Interviewer: This site on the HicB family antitoxin from Vampirovibrio sp. sets aromatic strand residues beside a helix that mixes greasy and acidic side chains. How does a nanobody satisfy both?

The target sequence is MSNSNEKNLEYYLALPWSFSIEKKNDAGEYYFARVNELKCFTHGQTADEAMKNIMEALQLHIEASIEDGTPIQEPPKPEEFKGQIAYRTKPEKHYQIAKEANRRNISINKLIDQAVDSVISA

The starting nanobody is QVQLVESGGGLVQAGGSLRLSCAASGFSISRKIAAWYRQAPGKEREWVAAIYHVKNVTKYADSVKGRFTISRDNAKNTVYLQMNSLKPEDTAVYYCYVPEEDSYWGQGTQVTVSA

Predicted structure:
Amino acid sequence: MSNSNEKNLEYYLALPWSFSIEKKNDAGEYYFARVNELKCFTHGQTADEAMKNIMEALQLHIEASIEDGTPIQEPPKPEEFKGQIAYRTKPEKHYQIAKEANRRNISINKLIDQAVDSVISA
Amino acid sequence: QVQLVESGGGLVQAGGSLRLSCAASGFSISRKIAAWYRQAPGKEREWVAAIYHVKNVTKYADSVKGRFTISRDNAKNTVYLQMNSLKPEDTAVYYCYVPEEDSYWGQGTQVTVSA
Repeated sequence: MSNSNEKNLEYYLALPWSFSIEKKNDAGEYYFARVNELKCFTHGQTADEAMKNIMEALQLHIEASIEDGTPIQEPPKPEEFKGQIAYRTKPEKHYQIAKEANRRNISINKLIDQAVDSVISA
Repeated sequence: QVQLVESGGGLVQAGGSLRLSCAASGFSISRKIAAWYRQAPGKEREWVAAIYHVKNVTKYADSVKGRFTISRDNAKNTVYLQMNSLKPEDTAVYYCYVPEEDSYWGQGTQVTVSA
């Protein structure tokens, strides 16, 4: 409760929001934009315009949510992550992962990192 | 099944008015951004107007400010474009657009403004 008394528009606008802008060609050329942590979407005819529009949409979203008491999901902060991940899998896959890491002469952690990099970079 | 269906297009003389409708089905337009785009023959699709997901904030392209009004009726799940003082350069196919995770476009409705 005390944190909600400090959480005004300025607080939320300063958070490390993540934005995605995607060029679309399915109906002529335009740009789709989103705030990744929220269901907040917009568009634009240029990337710059889409970015301006998503920033405005975010501000309006926060203002309305504060006004009517709707919870706002906050983006995660990088300092909350220590780089430790518990991965549980079936014994058969664990064997396959260990076998492949051996074939490549790398650690299991390194193999998993390489696989994850292709998903994160995509 | 998600669908946007535009209607209300037609032939009108310069200075006239038309009201376009965009009826949504399979999802709710409440608290979503909705927009109108248009595409004239041989030209790229261009943005015309938008209504924001909250606070009924509206935005317009400079070429239509003061002449066009976008609005929404959540009960009918429909977005409108009131077009007044129409000009021949407003001739285009008008498309309804709702940005979402799977962005939704209508099929378009033809507006023709004769001199």

Designer: Each trial makes substitutions in the parent sequence, the best nanobody so far, numbered sequentially rather than by an antibody scheme. No experimental data stand behind these structures or outcomes; all are predictions.

Interviewer: Evaluate I33T/Y97R/E100P/E101D. In CDR1, Ile33 touches target Thr42. In CDR3, Tyr97 meets target Tyr30 and His43, while both glutamates contact Phe41, with Glu101 also bridging Arg34.

Designer: Predicted affinity decreases sharply, and no reliable pose emerges. Lost hydrophobic packing may contribute.

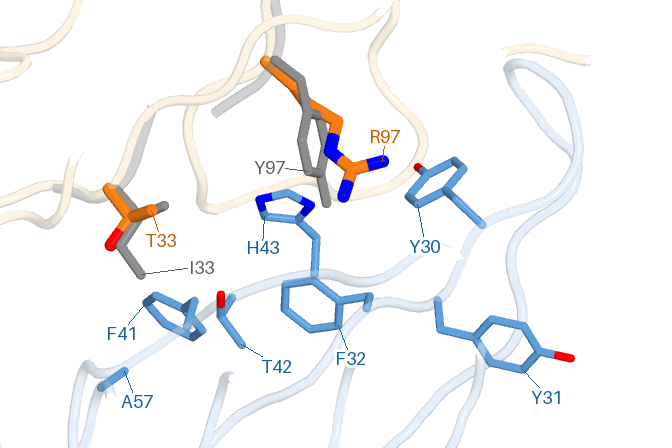
I33T/Y97R overlaid on the parent pose near target Thr42 and His43, with old side chains gray, new ones orange and the target blue. Dashes in these pictures mark polar contacts in a single prediction; the text follows the consensus of the predictions, so the two can differ.

Interviewer: Does V57I/Y97Q/E100I/S103V gain or lose affinity? CDR2's Val57 touches target Leu60, Ser103 grazes target Tyr30 and Phe32, and positions 97 and 100 change again.

Designer: It loses predicted affinity. The pose is uncertain, leaving the cause unclear.

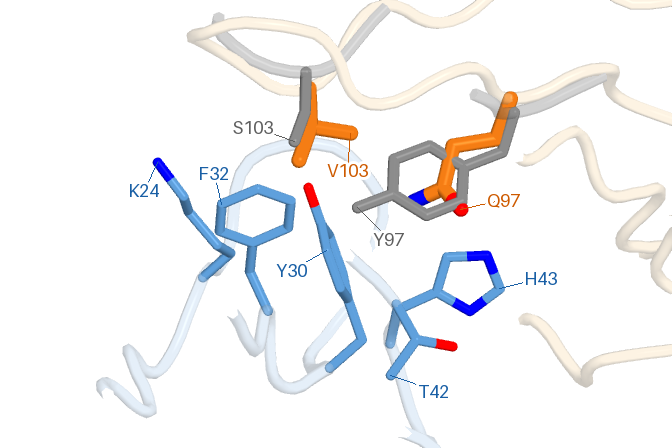
Y97Q/S103V near target Tyr30, Phe32 and His43.

Interviewer: Does I33Q/A35K/P99N/E100W outperform the parent sequence? Besides Ile33 and Glu100, it replaces Ala35, against target His43, and Pro99, against target Phe32, Phe41 and Thr42.

Designer: No, it is predicted to underperform badly, with no dependable placement. Polar side chains at 35 and 99 may suit this aromatic surface poorly.

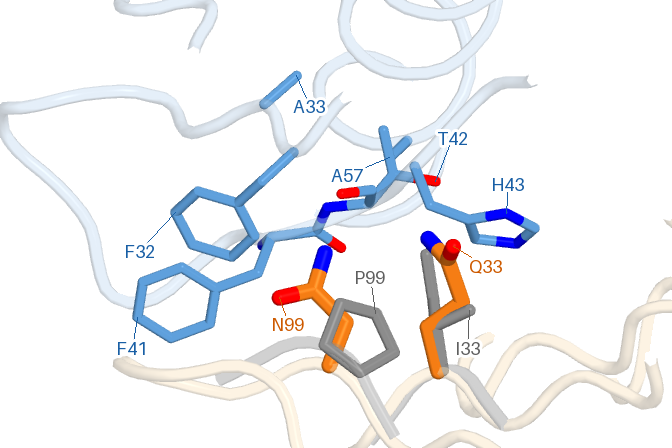
P99N/I33Q overlaid on the parent pose near target Phe32, Phe41 and Thr42.

Interviewer: Is I33V/A35G/P99L/E100W, at those same positions, likely to be stickier?

Designer: Yes, much stickier by prediction, so it becomes the parent sequence. Leu99 keeps proline's partners and adds target His43, while Trp100 lies against target Lys39 and Phe41. Val33 and Gly35 make little contact. Fuller hydrophobic coverage plausibly helps, though no substitution is isolated.

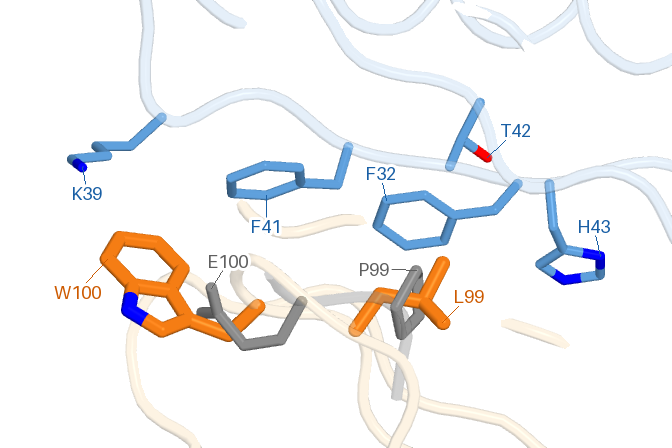
P99L/E100W beside target Phe32, Lys39, Phe41 and His43.

Interviewer: Evaluate K55M/L99S/D102I/S103V. Besides Leu99's packing, Lys55 bridges target Glu67, Asp102 bridges target Lys24, and Ser103 now hydrogen-bonds to target Tyr30.

Designer: Computed affinity drops steeply, without a trustworthy pose. Removing two charge pairs and the leucine probably costs too much.

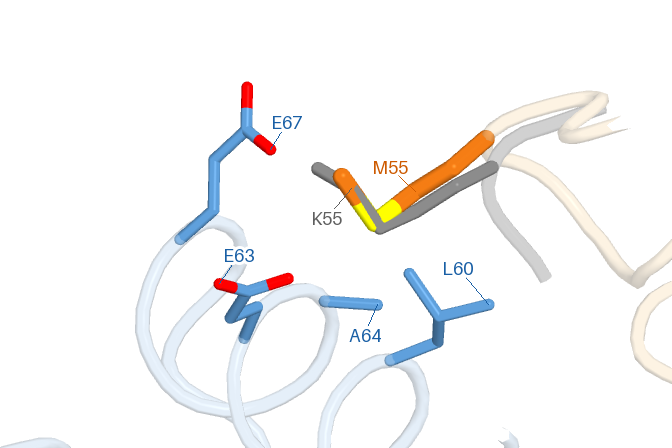
K55M near target Glu63 and Glu67.

Interviewer: Does K55R/Y97R gain or lose? Lys55 also lies along target Leu60, Glu63 and Ala64, and Tyr97 hydrogen-bonds to target His43.

Designer: It loses heavily in the prediction. Arg55 bridges target Glu63 and Glu67, and Arg97 bridges Asp26, but the binder's Glu101 and Asp102 lose their Arg34 and Lys24 partners. The new charge pairs apparently cannot repay the disruption.

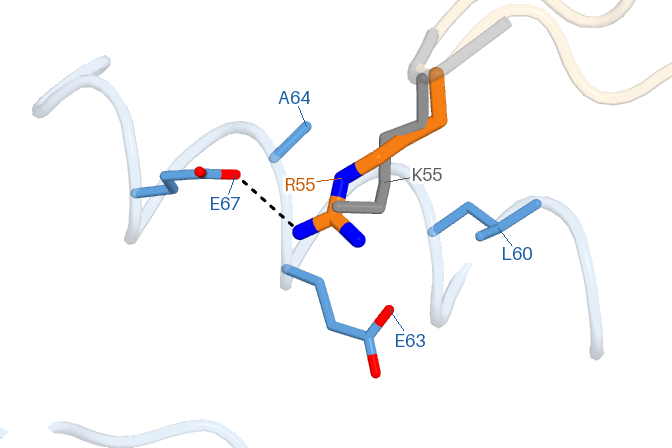
K55R beside target Leu60, Glu63 and Glu67.

Interviewer: Does H53M/V57L/K59L/E101F outperform the parent sequence? His53 hydrogen-bonds to target His61, Val57 touches target Leu60, Lys59 bridges target Glu56, and Glu101 bridges target Arg34 and Lys39.

Designer: No, it is modelled as far weaker, with no settled pose. Hydrophobic replacements cannot make those polar bonds, which may explain it.

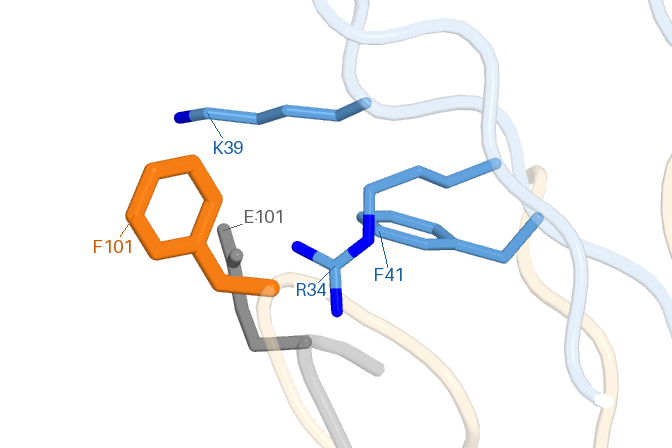
E101F near target Arg34, Lys39 and Phe41.

Interviewer: Is Y52F/W100L likely to be stickier? Tyr52 rests on target Glu56, Ala57 and Leu60, and Trp100 covers target Lys39 and Phe41.

Designer: No, likely far less sticky, and its computed pose is unreliable. The missing hydroxyl, the smaller side chain at 100, or both could matter.

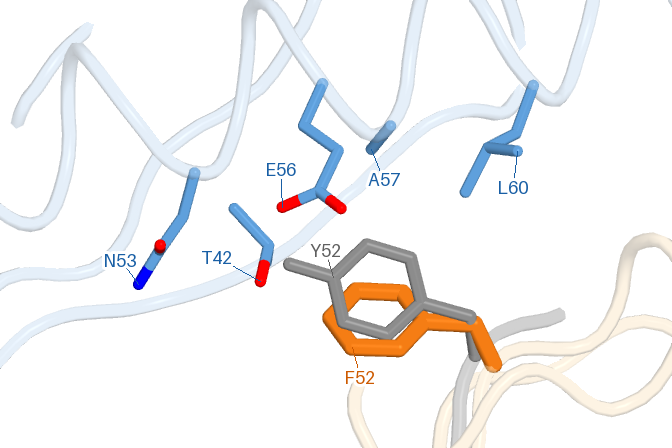
Y52F overlaid on the parent pose near target Glu56, Ala57 and Leu60.

Interviewer: Evaluate Y52F/V57T/W100D/S103A, which also alters Val57 on target Leu60 and Ser103 on target Tyr30.

Designer: Predicted affinity decreases greatly. Phe52, Asp100 and Ala103 only brush the target, and Thr57 has no stable contact. Packing seems to loosen along both helix and strands.

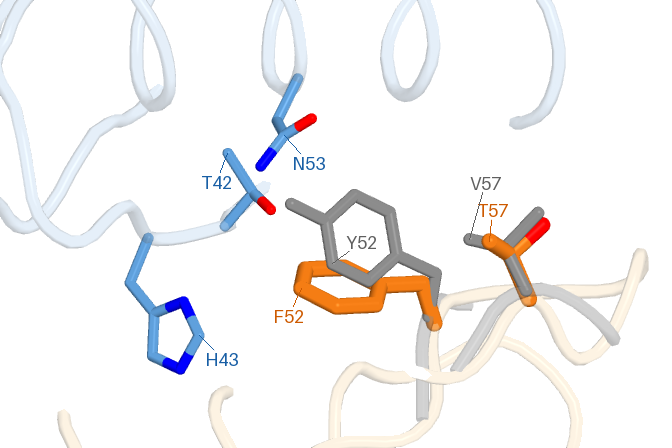
Y52F/V57T near target Thr42, His43 and Asn53, with the old binder overlaid on the new pose.

Interviewer: Does R31S/E101Q gain or lose? CDR1's Arg31 just reaches target Asp68, and Glu101 pairs with target Arg34 and Lys39.

Designer: It loses predicted affinity. Ser31 makes no lasting contact, and Gln101 keeps target Phe41 but neither salt bridge, suggesting that the charge matters.

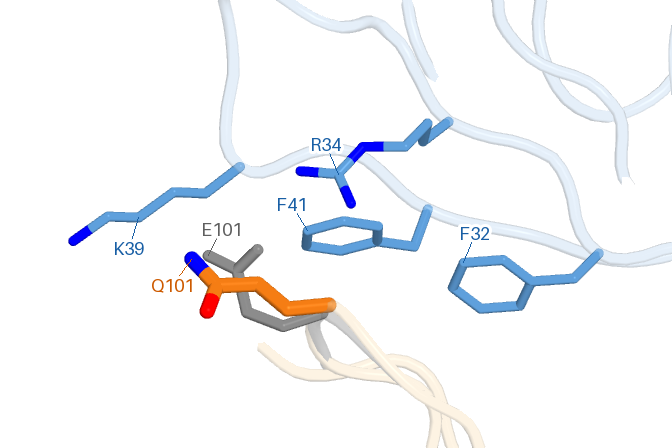
E101Q beside target Arg34, Lys39 and Phe41.

Interviewer: Does V33Q/S103T outperform the parent sequence? Val33 skims target Phe41, and Ser103 bonds to target Tyr30.

Designer: Yes, it is predicted to outperform it, and both substitutions carry forward. Gln33 hydrogen-bonds to target Thr42 and the Phe41 backbone, Thr103 bonds to target His43, and framework Trp105 gains contacts with target Asp26 and His43. Satisfying these polar groups may help. Gln33 also appeared in an earlier losing variant, so its companions seem to matter.

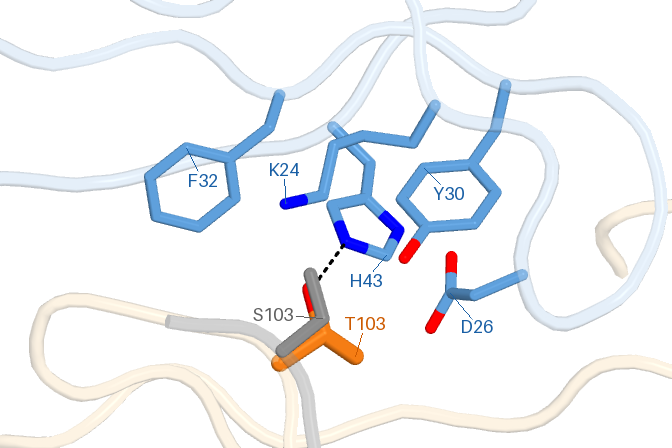
S103T near target Tyr30 and His43.

Interviewer: Is Y97A/L99Q/E101Q/D102T likely to be stickier? Tyr97 touches target His43, Leu99 covers the aromatic patch, and the two acids pair with target Arg34, Lys39 and Lys24.

Designer: No, it is expected to be much less sticky. Gln99 bonds to target His43 but leaves Phe41 and Thr42, Ala97 and Thr102 lose touch, and the salt bridges vanish. One hydrogen bond probably cannot compensate.

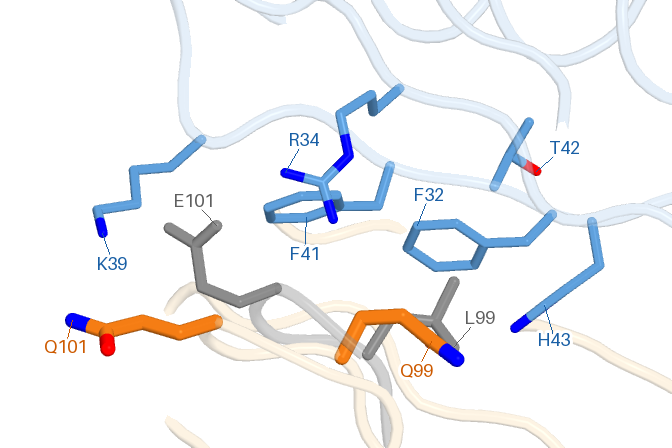
L99Q/E101Q near target Arg34, Phe41 and His43.

Interviewer: Evaluate V57R/K59R. Val57 contacts target Leu60, and Lys59 bridges target Glu56.

Designer: There is no discernible effect on predicted affinity, so the parent sequence stays. Arg57 keeps Leu60 and takes over the Glu56 bridge, while Arg59 rests on target Asn53. The charge pair seems simply to move.

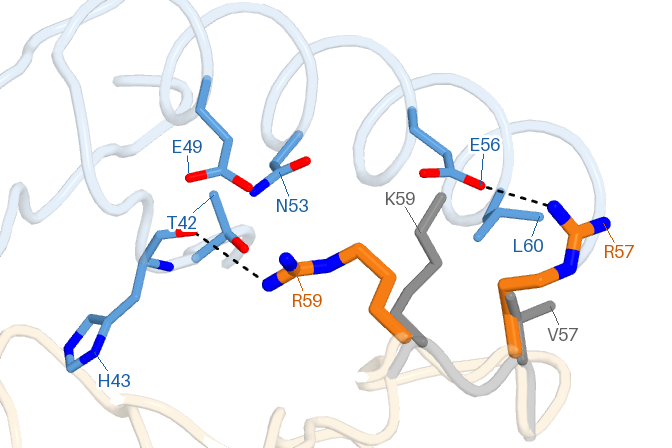
V57R/K59R near target Asn53, Glu56 and Leu60.

Interviewer: Does K59E/Y97R gain or lose? The old residues meet target Glu56 and His43, respectively.

Designer: It loses substantially in the prediction, with no credible pose. Glu59 could repel target Glu56, though Arg97 has accompanied other losses too.

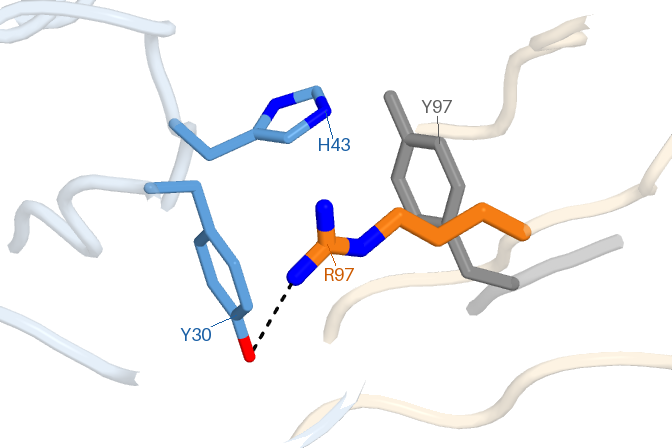
Y97R near target Tyr30 and His43.

Interviewer: Does V54T/T103Y outperform the parent sequence? CDR2's Val54 sits on target Leu60 and Ala64, and Thr103 bonds to target His43.

Designer: No, its predicted binding is far poorer. Thr54 keeps only Ala64, and Tyr103 leans on target Tyr30 without the His43 bond. Added polarity on the helix or bulk at 103 may be responsible.

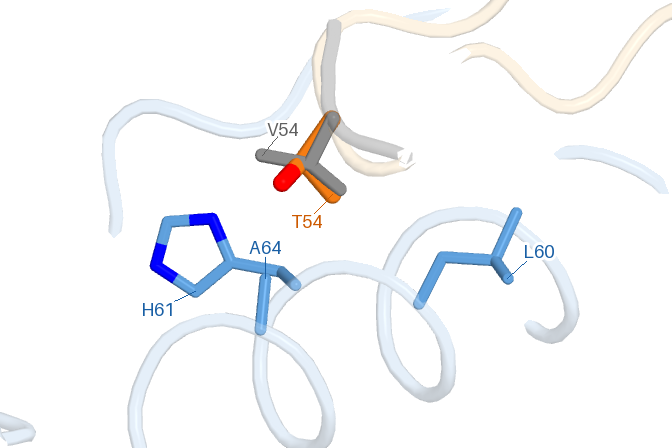
V54T beside target Leu60, His61 and Ala64.

Interviewer: Is Q33I/Y52F likely to be stickier? Gln33 bonds to target Phe41 and Thr42, and Tyr52 now bonds to target Glu56.

Designer: No, much less sticky by prediction. Both replacements still pack against the target, but those hydrogen bonds disappear, suggesting that shape alone is insufficient.

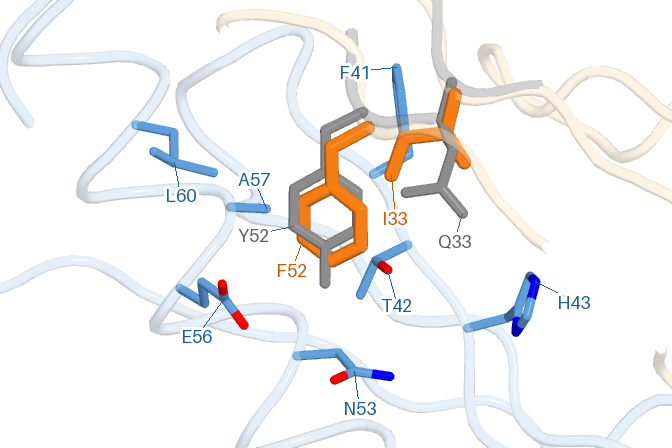
Q33I/Y52F near target Phe41, Thr42 and Glu56.

Interviewer: Evaluate Q33G/K55A/L99W/W100V. Alongside Gln33's bonds, Lys55 bridges target Glu67, and Leu99 and Trp100 both cover target Phe41.

Designer: Computed affinity falls sharply. Trp99 retains leucine's partners, but Gly33 and Ala55 lose contact and Val100 hardly reaches Phe41. The three truncations seem likelier causes than the tryptophan.

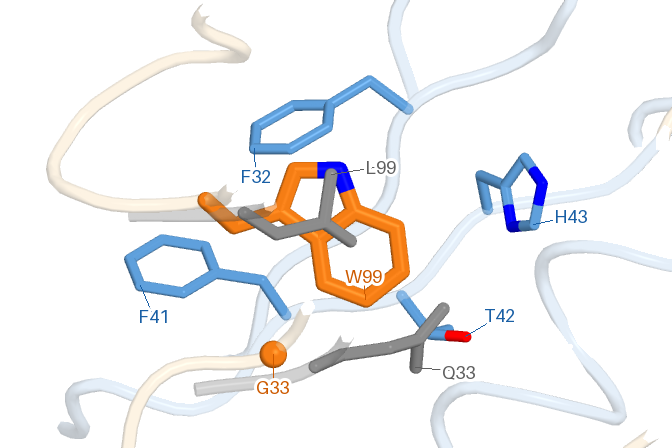
L99W/Q33G near target Phe32, Phe41, Thr42 and His43.

Interviewer: Which design comes out best overall?

Designer: The one carrying I33Q/A35G/P99L/E100W/S103T, with a confidently modelled interface and far better predicted binding than the start.

Its sequence is QVQLVESGGGLVQAGGSLRLSCAASGFSISRKQAGWYRQAPGKEREWVAAIYHVKNVTKYADSVKGRFTISRDNAKNTVYLQMNSLKPEDTAVYYCYVLWEDTYWGQGTQVTVSA

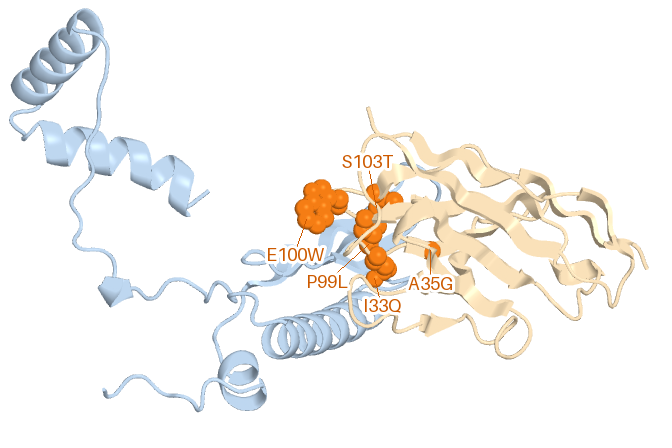
The final complex, with the target pale blue, the binder pale orange and changed side chains as orange spheres.

Interviewer: What does this target want from a binder?

Designer: The predictions favor hydrophobic Leu99 and Trp100 over the target's Phe41 patch, with Gln33, Thr103 and framework Tyr37 hydrogen-bonding along the Phe41 to His43 strand. Binder Tyr97 and Trp105 add aromatic packing on His43. Against the target helix, they favor Val54 on Leu60, with Tyr52 and His53 bonding to Glu56 and His61.

Charges should be complementary: binder acids at 101 and 102 face Arg34, Lys39 and Lys24, while bases at 31, 55 and 59 face Asp68, Glu67 and Glu56, with 57 an alternative to 59.

Since substitutions come in groups, individual blame is tentative, but the predictions argue against replacing Tyr97, removing Tyr52's hydroxyl, making 99 polar, shrinking Trp100 or neutralizing Glu101.